The target is an acyl-CoA thioester hydrolase from Micrococcales, possibly a single domain of the protein, and the binder is a 72-residue minibinder. All structures and binding effects described here are computational predictions, not measurements.

Target sequence: MTDPFRAAVGVRWSDQDRNGHVNNARVATLLEEARLQWRAHAMADVDNVDASTVVAALQLSFRRPIEFGPPVEIDVWVSRVGSKSYTLHYSGVQAGHPVLDASTVMVPVRPTDGAARVLEAGERRSLARWFIAETAPQQ

Starting binder sequence: SDPNEIVTITIIVKNKDGKVIATASEEVTLGELSTRKVLDFFAAQGVSPKDKNGDYVTVTIKVSGEAFDDVN

In silico complex, binder last:
Amino acid sequence: MTDPFRAAVGVRWSDQDRNGHVNNARVATLLEEARLQWRAHAMADVDNVDASTVVAALQLSFRRPIEFGPPVEIDVWVSRVGSKSYTLHYSGVQAGHPVLDASTVMVPVRPTDGAARVLEAGERRSLARWFIAETAPQQ
Amino acid sequence: SDPNEIVTITIIVKNKDGKVIATASEEVTLGELSTRKVLDFFAAQGVSPKDKNGDYVTVTIKVSGEAFDDVN
């Protein structure tokens, strides 16, 4: 059983709206920070891996307004590994309250021309360490 | 791939019942595509976390085009 990676993501004062809540578009930026923390940790030992990736899909469910002050604790894990893509899931909590759930489809690309590339063996091994299968009635 | 190839960024907002309540799309070139471009487009839509009934929404953003047909 694998545990998710836990990122502590700070909320910037400039991210909030007039009501002291994080701007909705900035929530996607919090996911990006969590993803970058996870990637730096997960891919530290993967040689010759091009770090360029594109977010090809994002799904974001709001659960509660995110407030300025406490960091958002975001759990990150891998829910799917394909040939040229993988899916990350995110579950965010602030001060003990669920605030968001999300997923992103990440596509590694060559920086020279933007073409999607096949995941390298080292990448696949690292993604497998963070893989948590969905619990579903039937798949 | 051709950096002048057109890709589409699509945003779909659904209420708690899965009903689509808003949608928007923008075409960009593959060479312009980036996470920042996607996030800027999302920001421009002004999506509220709640619909007019006070219920939380789900936002889906997808990039589509020939460059992404075969990325499974």

The site centres on an exposed target strand running from Thr53 to Phe62. Beside it lie a helix bearing Asn24, Ala25 and Ala28, and loops around Arg63, Ser85 and Ala115. In the starting design, the binder's third strand pairs with the target strand through backbone hydrogen bonds from Val59, Ile61 and Val63. The binder's Phe42 rests on the target helix, its Leu33 and Phe68 on target Val54, and its Tyr56 on the stretch from target Phe62 to Pro65. This design is the first lead, and each step is compared with the current lead.

## Step 1: V57Y/D70E

For this binder, V57Y/D70E is predicted to hinder binding severely. Binder Val57 packs against target Phe62, whereas tyrosine only grazes it, and Glu70 gives up the aspartate's faint contact with target Lys84. Binder Val71 also loses a backbone hydrogen bond to target Ser85. The aromatic ring may fit poorly, although the two mutations cannot be separated.

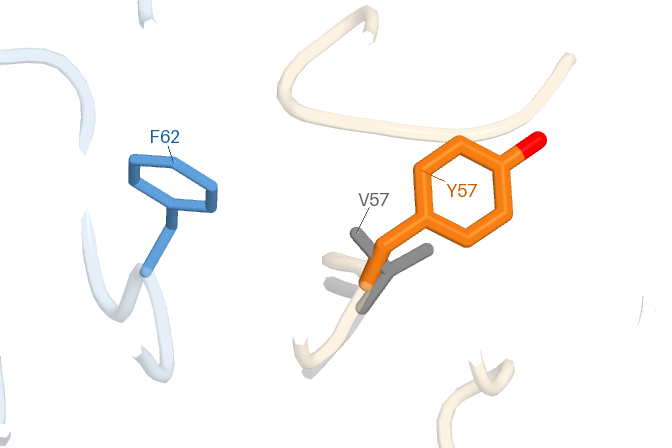
V57Y beside target Phe62, with the old side chain in gray, the new in orange and the target's residues in blue. Here and below, any dashes link polar atoms that lie close in one sampled model; the text follows the consensus of the predictions, so the two can differ.

## Step 2: S1N/V59L

Once S1N/V59L is introduced, the modelled interaction weakens. Binder Asn1 settles against target Ala115, while Leu59 keeps its backbone bond to target Leu60 and adds packing there. These gains do not explain the decline, though leucine does generally suit a strand less well than valine.

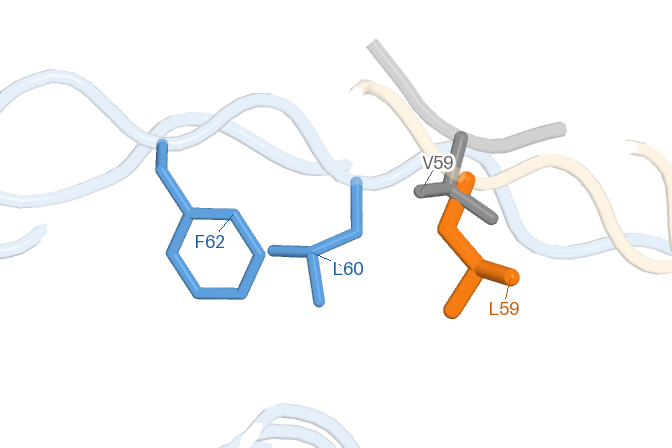
V59L with target Leu60 and Phe62.

## Step 3: L33R/F68L

The L33R/F68L variant is predicted to bind much worse. Binder Leu33 and Phe68 both cover target Val54, with the ring also reaching target Ala56. Arginine makes no lasting contact, and the smaller Leu68 only brushes the surface. Together, the mutations probably leave this nonpolar patch poorly covered.

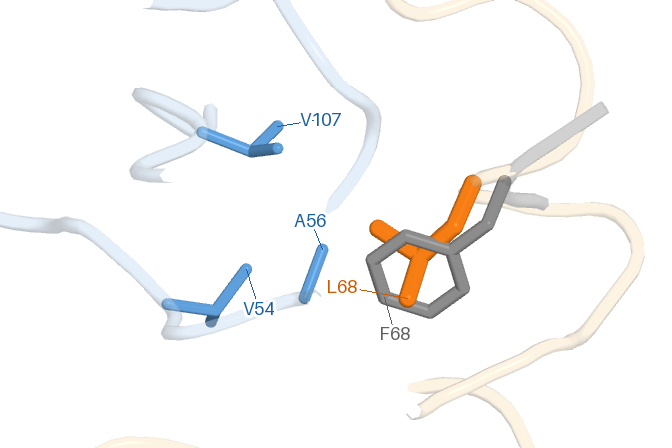
F68L with target Val54, Ala56 and Val107.

## Step 4: F42V/A43F

For this binder, F42V/A43F hinders predicted binding. The pair moves a phenylalanine one place along the binder's helix. Val42 loses the ring's packing on target Ala25 and Ala28, while Phe43 meets target Ala25 and Arg26. The relocated ring seems an incomplete substitute for the original.

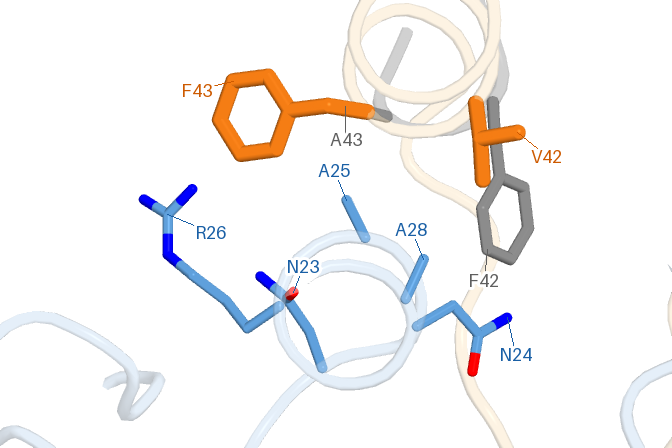
F42V/A43F beside target residues Asn23 to Arg26 and Ala28.

## Step 5: I61F

With I61F in place, the computed interaction weakens. Phenylalanine retains the isoleucine's backbone bond and packing with target Leu58 and also reaches target Ala57. Elsewhere, binder Leu39 and Ala43 gain contact with the target helix, while binder Pro49 leaves target Asn24. The bulkier ring may therefore shift how the binder sits.

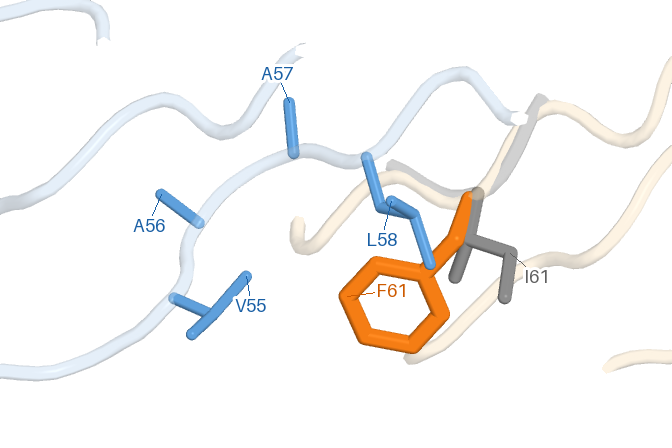
I61F along target Val55 to Leu58.

## Step 6: V57I

The V57I variant is expected to bind about as well as the current lead. Isoleucine preserves the packing on target Phe62 and adds a backbone hydrogen bond to it. Both side chains are β-branched and suit a strand, which may explain the tolerance. The lead keeps valine.

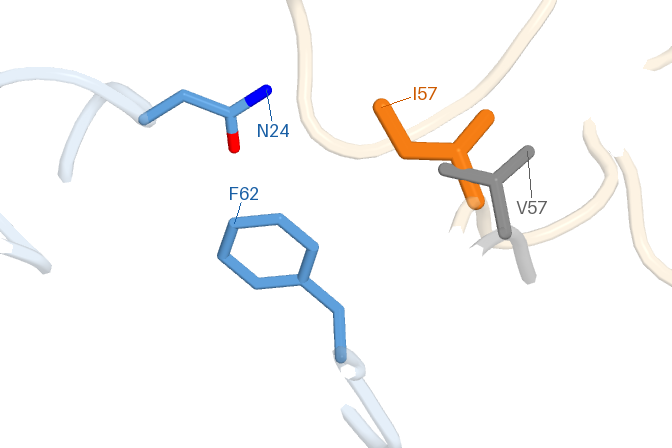
V57I with target Asn24 and Phe62.

## Step 7: Y56W/V63F

For this binder, Y56W/V63F greatly hinders modelled binding. Binder Trp56 keeps the tyrosine's contacts and adds a hydrogen bond to the backbone of target Arg63, while Phe63 extends from target Ala56 onto Val55. However, binder Leu33 leaves target Val54, and binder Val71 loses a backbone bond to target Ser85. One or both larger rings may displace these neighbouring parts of the interface.

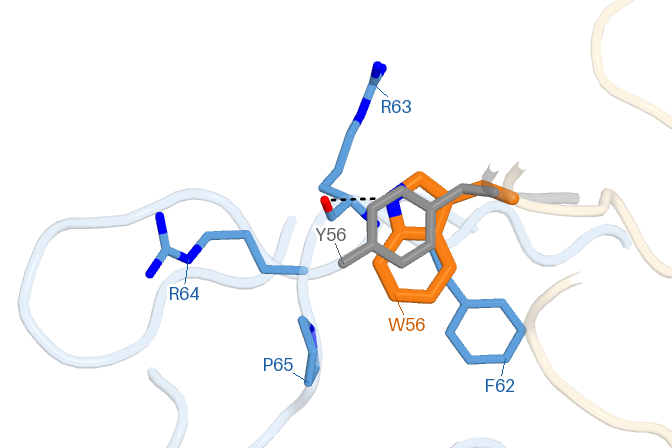
Y56W with target Phe62, Arg63, Arg64 and Pro65.

## Step 8: G46N/P49Q

Once G46N/P49Q is introduced, the predicted interaction strengthens. Binder Pro49 only packs against target Asn24 and Phe62, whereas glutamine hydrogen-bonds to Asn24 and still lies on Phe62. Binder Phe42 also gains packing on that asparagine. Pairing amide with amide is a plausible source of the improvement, but Asn46, which like the glycine makes no stable target contact, could contribute through loop shape. Both mutations are carried forward.

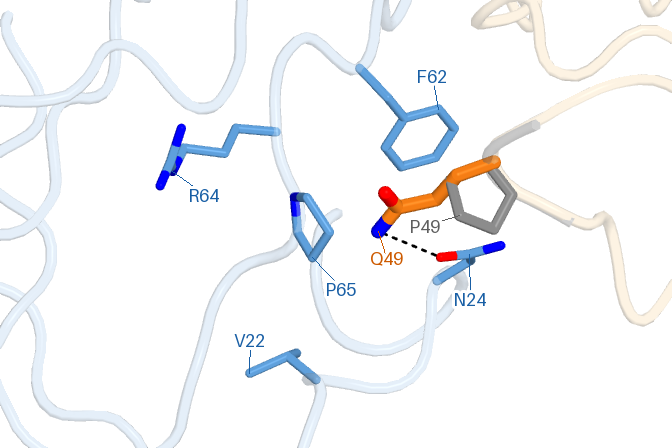
P49Q among target Val22, Asn24, Phe62, Arg64 and Pro65.

## Step 9: F42R/Y56R

The F42R/Y56R variant binds far worse in the prediction. Binder Arg42 abandons the ring's packing on target Asn24, Ala25, Ala28 and Leu60. Arg56 stays against target Phe62 but brings its positive charge close to target Arg63. Lost nonpolar contact and charge repulsion probably outweigh a new salt bridge between binder Lys37 and target Glu32.

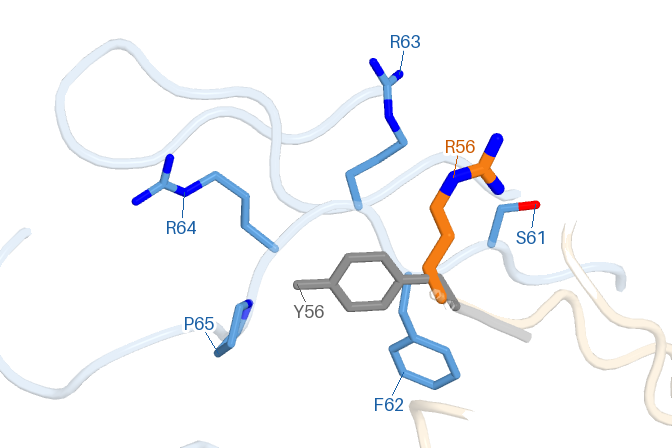
Y56R beside target Ser61 to Pro65, including Arg63.

## Step 10: D40E

For this binder, D40E is predicted to be binding-neutral. Neither acidic side chain holds a contact with the target from this position on the binder's helix, and the charge is conserved. The current lead is unchanged.

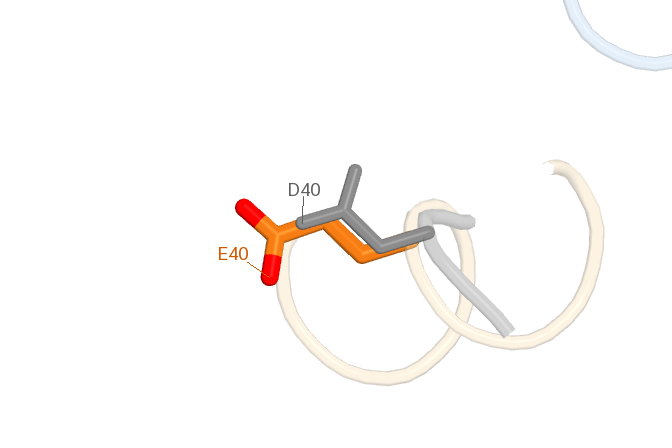
D40E, with no target residue close enough to be drawn.

## Step 11: L33F

Once L33F is introduced, the computed interaction strengthens. Leucine and phenylalanine both pack on target Val54, so the gain involves no new partner. The broader ring probably covers the same nonpolar surface more completely. Phe33 joins Asn46 and Gln49 in the current lead.

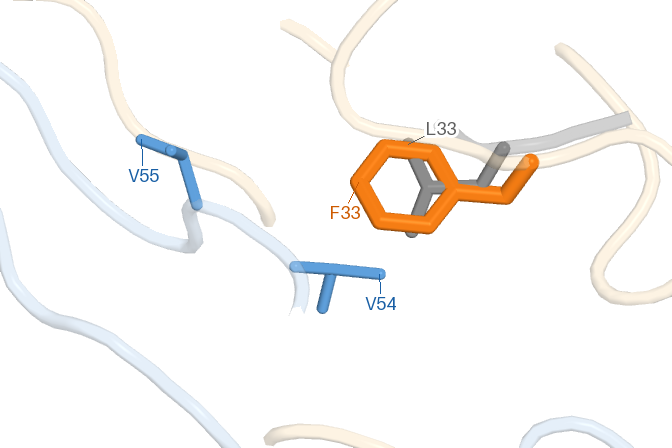
L33F with target Val54 and Val55.

## Step 12: I61Y

The I61Y variant is expected to bind much worse. Like phenylalanine in step 5, tyrosine keeps the backbone bond to target Leu58 and spreads onto target Ala57. Binder Thr35, meanwhile, loses both its hydrogen bond and its packing with target Val55. The two results suggest that an aromatic ring at position 61 is accommodated at the expense of other contacts.

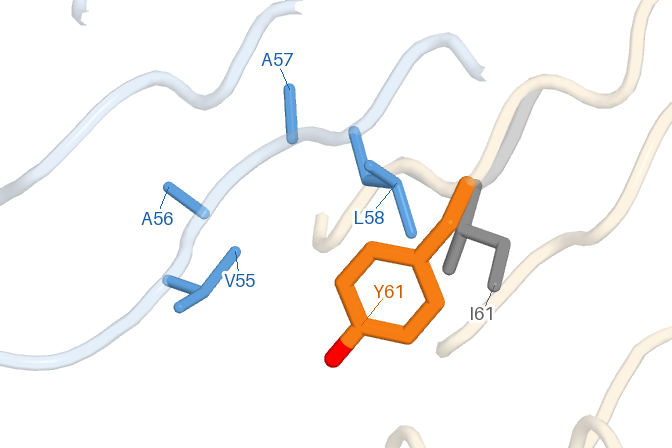
I61Y along target Val55 to Leu58.

## Step 13: F33M/A67V

For this binder, F33M/A67V hinders predicted binding. Flexible methionine only skims target Val54, where the phenylalanine packs, and binder Val67 has merely glancing contact with target Gly114 to Ala116. Small gains elsewhere, including binder Phe68 on target Val107, do not compensate. Poorer coverage of Val54 would agree with step 11, though a cost from Val67 remains possible.

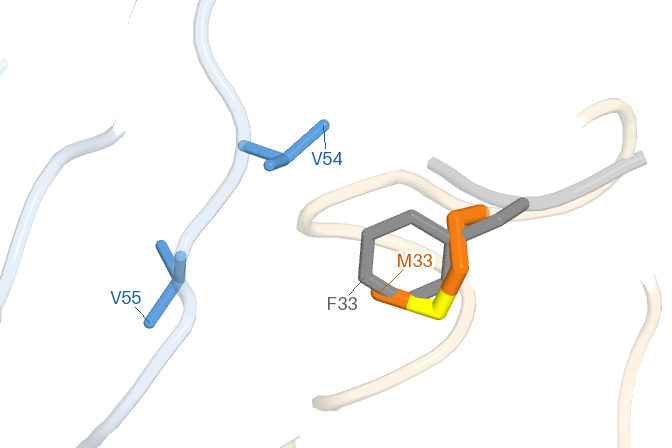
F33M with target Val54 and Val55.

## Step 14: A67G

With A67G in place, the modelled interaction weakens. Alanine and glycine both make only marginal contact with target Ala116, so the contacts offer no explanation. Glycine may loosen the binder loop that presents the adjacent Phe68.

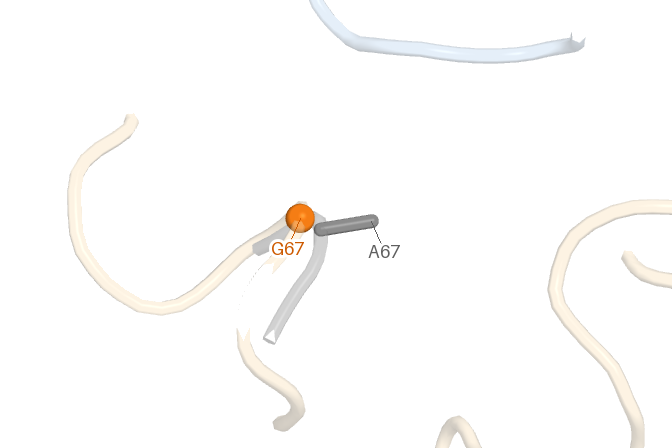
A67G, with no target residue near enough to be shown.

## Step 15: V47L/V63I

The V47L/V63I variant is predicted to bind worse. Binder Leu47 retains the backbone hydrogen bond to target Asn24, and Ile63 retains both the backbone bond and the packing with target Ala56. The unchanged contacts leave the loss unexplained, although either longer side chain could strain a close fit.

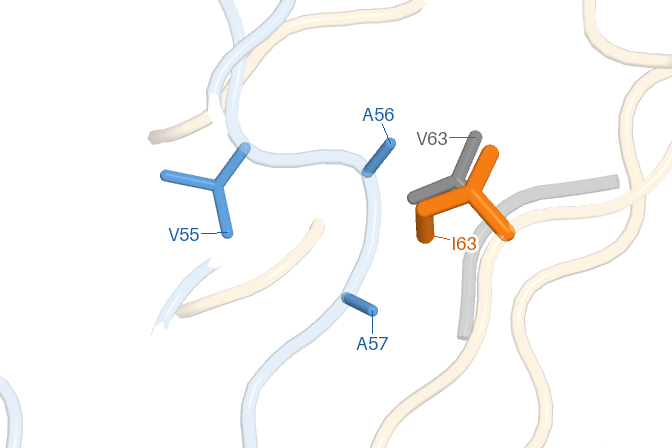
V63I with target Val55, Ala56 and Ala57.

## Step 16: L39I

For this binder, L39I is binding-neutral in the model. Leucine lightly touches target Ala28 and Glu32, and isoleucine is similarly loose against target Thr29 and Glu32. Such peripheral contact seems indifferent to the change in branching, and the lead keeps leucine.

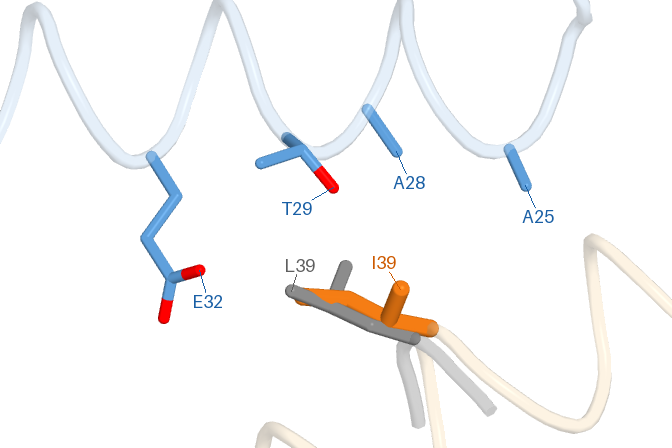
L39I facing target Ala25, Ala28, Thr29 and Glu32.

## Step 17: S1G

Once S1G is introduced, the predicted interaction persists essentially unaltered. The binder's first residue trades packing on target Ala115 for a backbone hydrogen bond to target Asp113. Either contact may matter little at a chain end, and serine is retained.

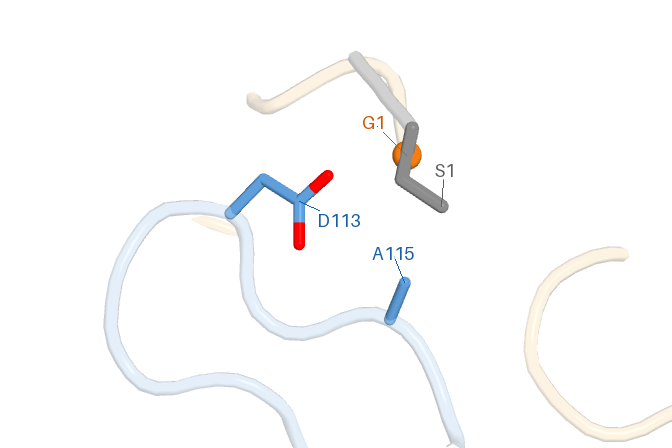
S1G with target Asp113 and Ala115.

## Step 18: T58S/T60S

The T58S/T60S variant is expected to bind about the same. Binder Ser58 gives up the threonine's packing on target Gln59 and its hydrogen bond to target Ser61. In exchange, binder Ser60 and the backbone of binder Val59 form hydrogen bonds to that glutamine. The changes may offset each other, and the lead keeps both threonines.

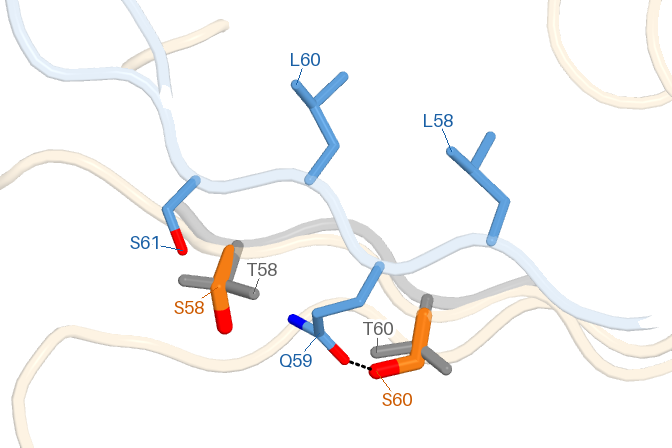
T58S/T60S opposite target Leu58, Gln59, Leu60 and Ser61.

## Step 19: S1E/V38A

For this binder, S1E/V38A hinders computed binding. Glutamate packs on target Ala115 as serine does, while binder Ala38 loses the valine's light contact with target Val55. Despite some new contacts elsewhere, binder Phe42 withdraws from target Ala28 and Leu60. A smaller residue at position 38 may reseat the helix, but an effect of the added negative charge near target Asp113 cannot be excluded.

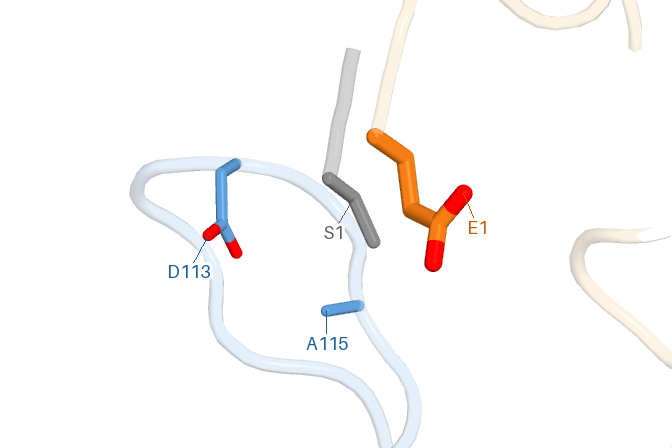
S1E with target Asp113 and Ala115.

## What the predictions favor

The best design overall is the lead from step 11, which carries L33F/G46N/P49Q. It is predicted to bind better than the starting design, and its interface is modelled with confidence.

Final binder sequence: SDPNEIVTITIIVKNKDGKVIATASEEVTLGEFSTRKVLDFFAAQNVSQKDKNGDYVTVTIKVSGEAFDDVN

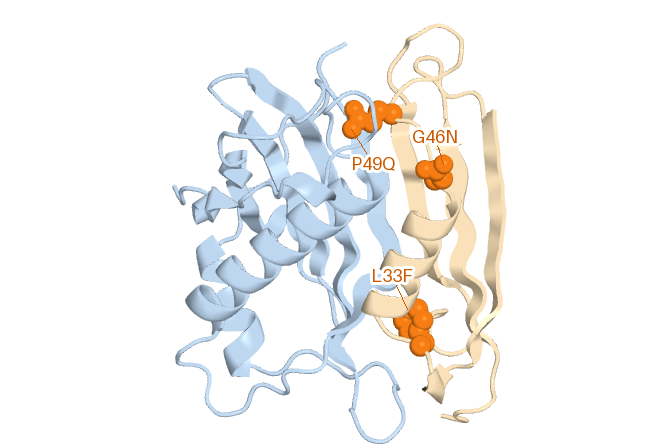
The final complex, with the target in pale blue, the binder in pale orange and the side chains that differ from the start as orange spheres.

The predictions favor a binder that pairs backbone to backbone with target Ala56, Leu58 and Leu60, using compact, β-branched residues: its own Val63, Ile61 and Val59. Valine or isoleucine serves at binder position 57, and either threonines or serines at 58 and 60. Binder Thr35 adds a hydrogen bond to target Val55, and the backbone of binder Val71 and Asn72 secures the far end against target Ser85 and Ser83.

Aromatic residues are favored around this strand. Binder Phe33 and Phe68 cover target Val54, Phe42 lies on the small side chains of the target helix, and Tyr56 rests along target Phe62 to Arg64. Target Asn24 appears to suit a polar partner, supplied by binder Gln49, which was tested only together with Asn46.

The predictions argue most directly against aromatic rings at binder position 61 and glycine at 67. With less certainty, because the mutations came in pairs, they also disfavor rings at 57 and 63, smaller or charged replacements at 33, 42 and 68, and a positive charge beside target Arg63. Added contacts alone are a poor guide, since several variants that gain them are predicted to bind worse.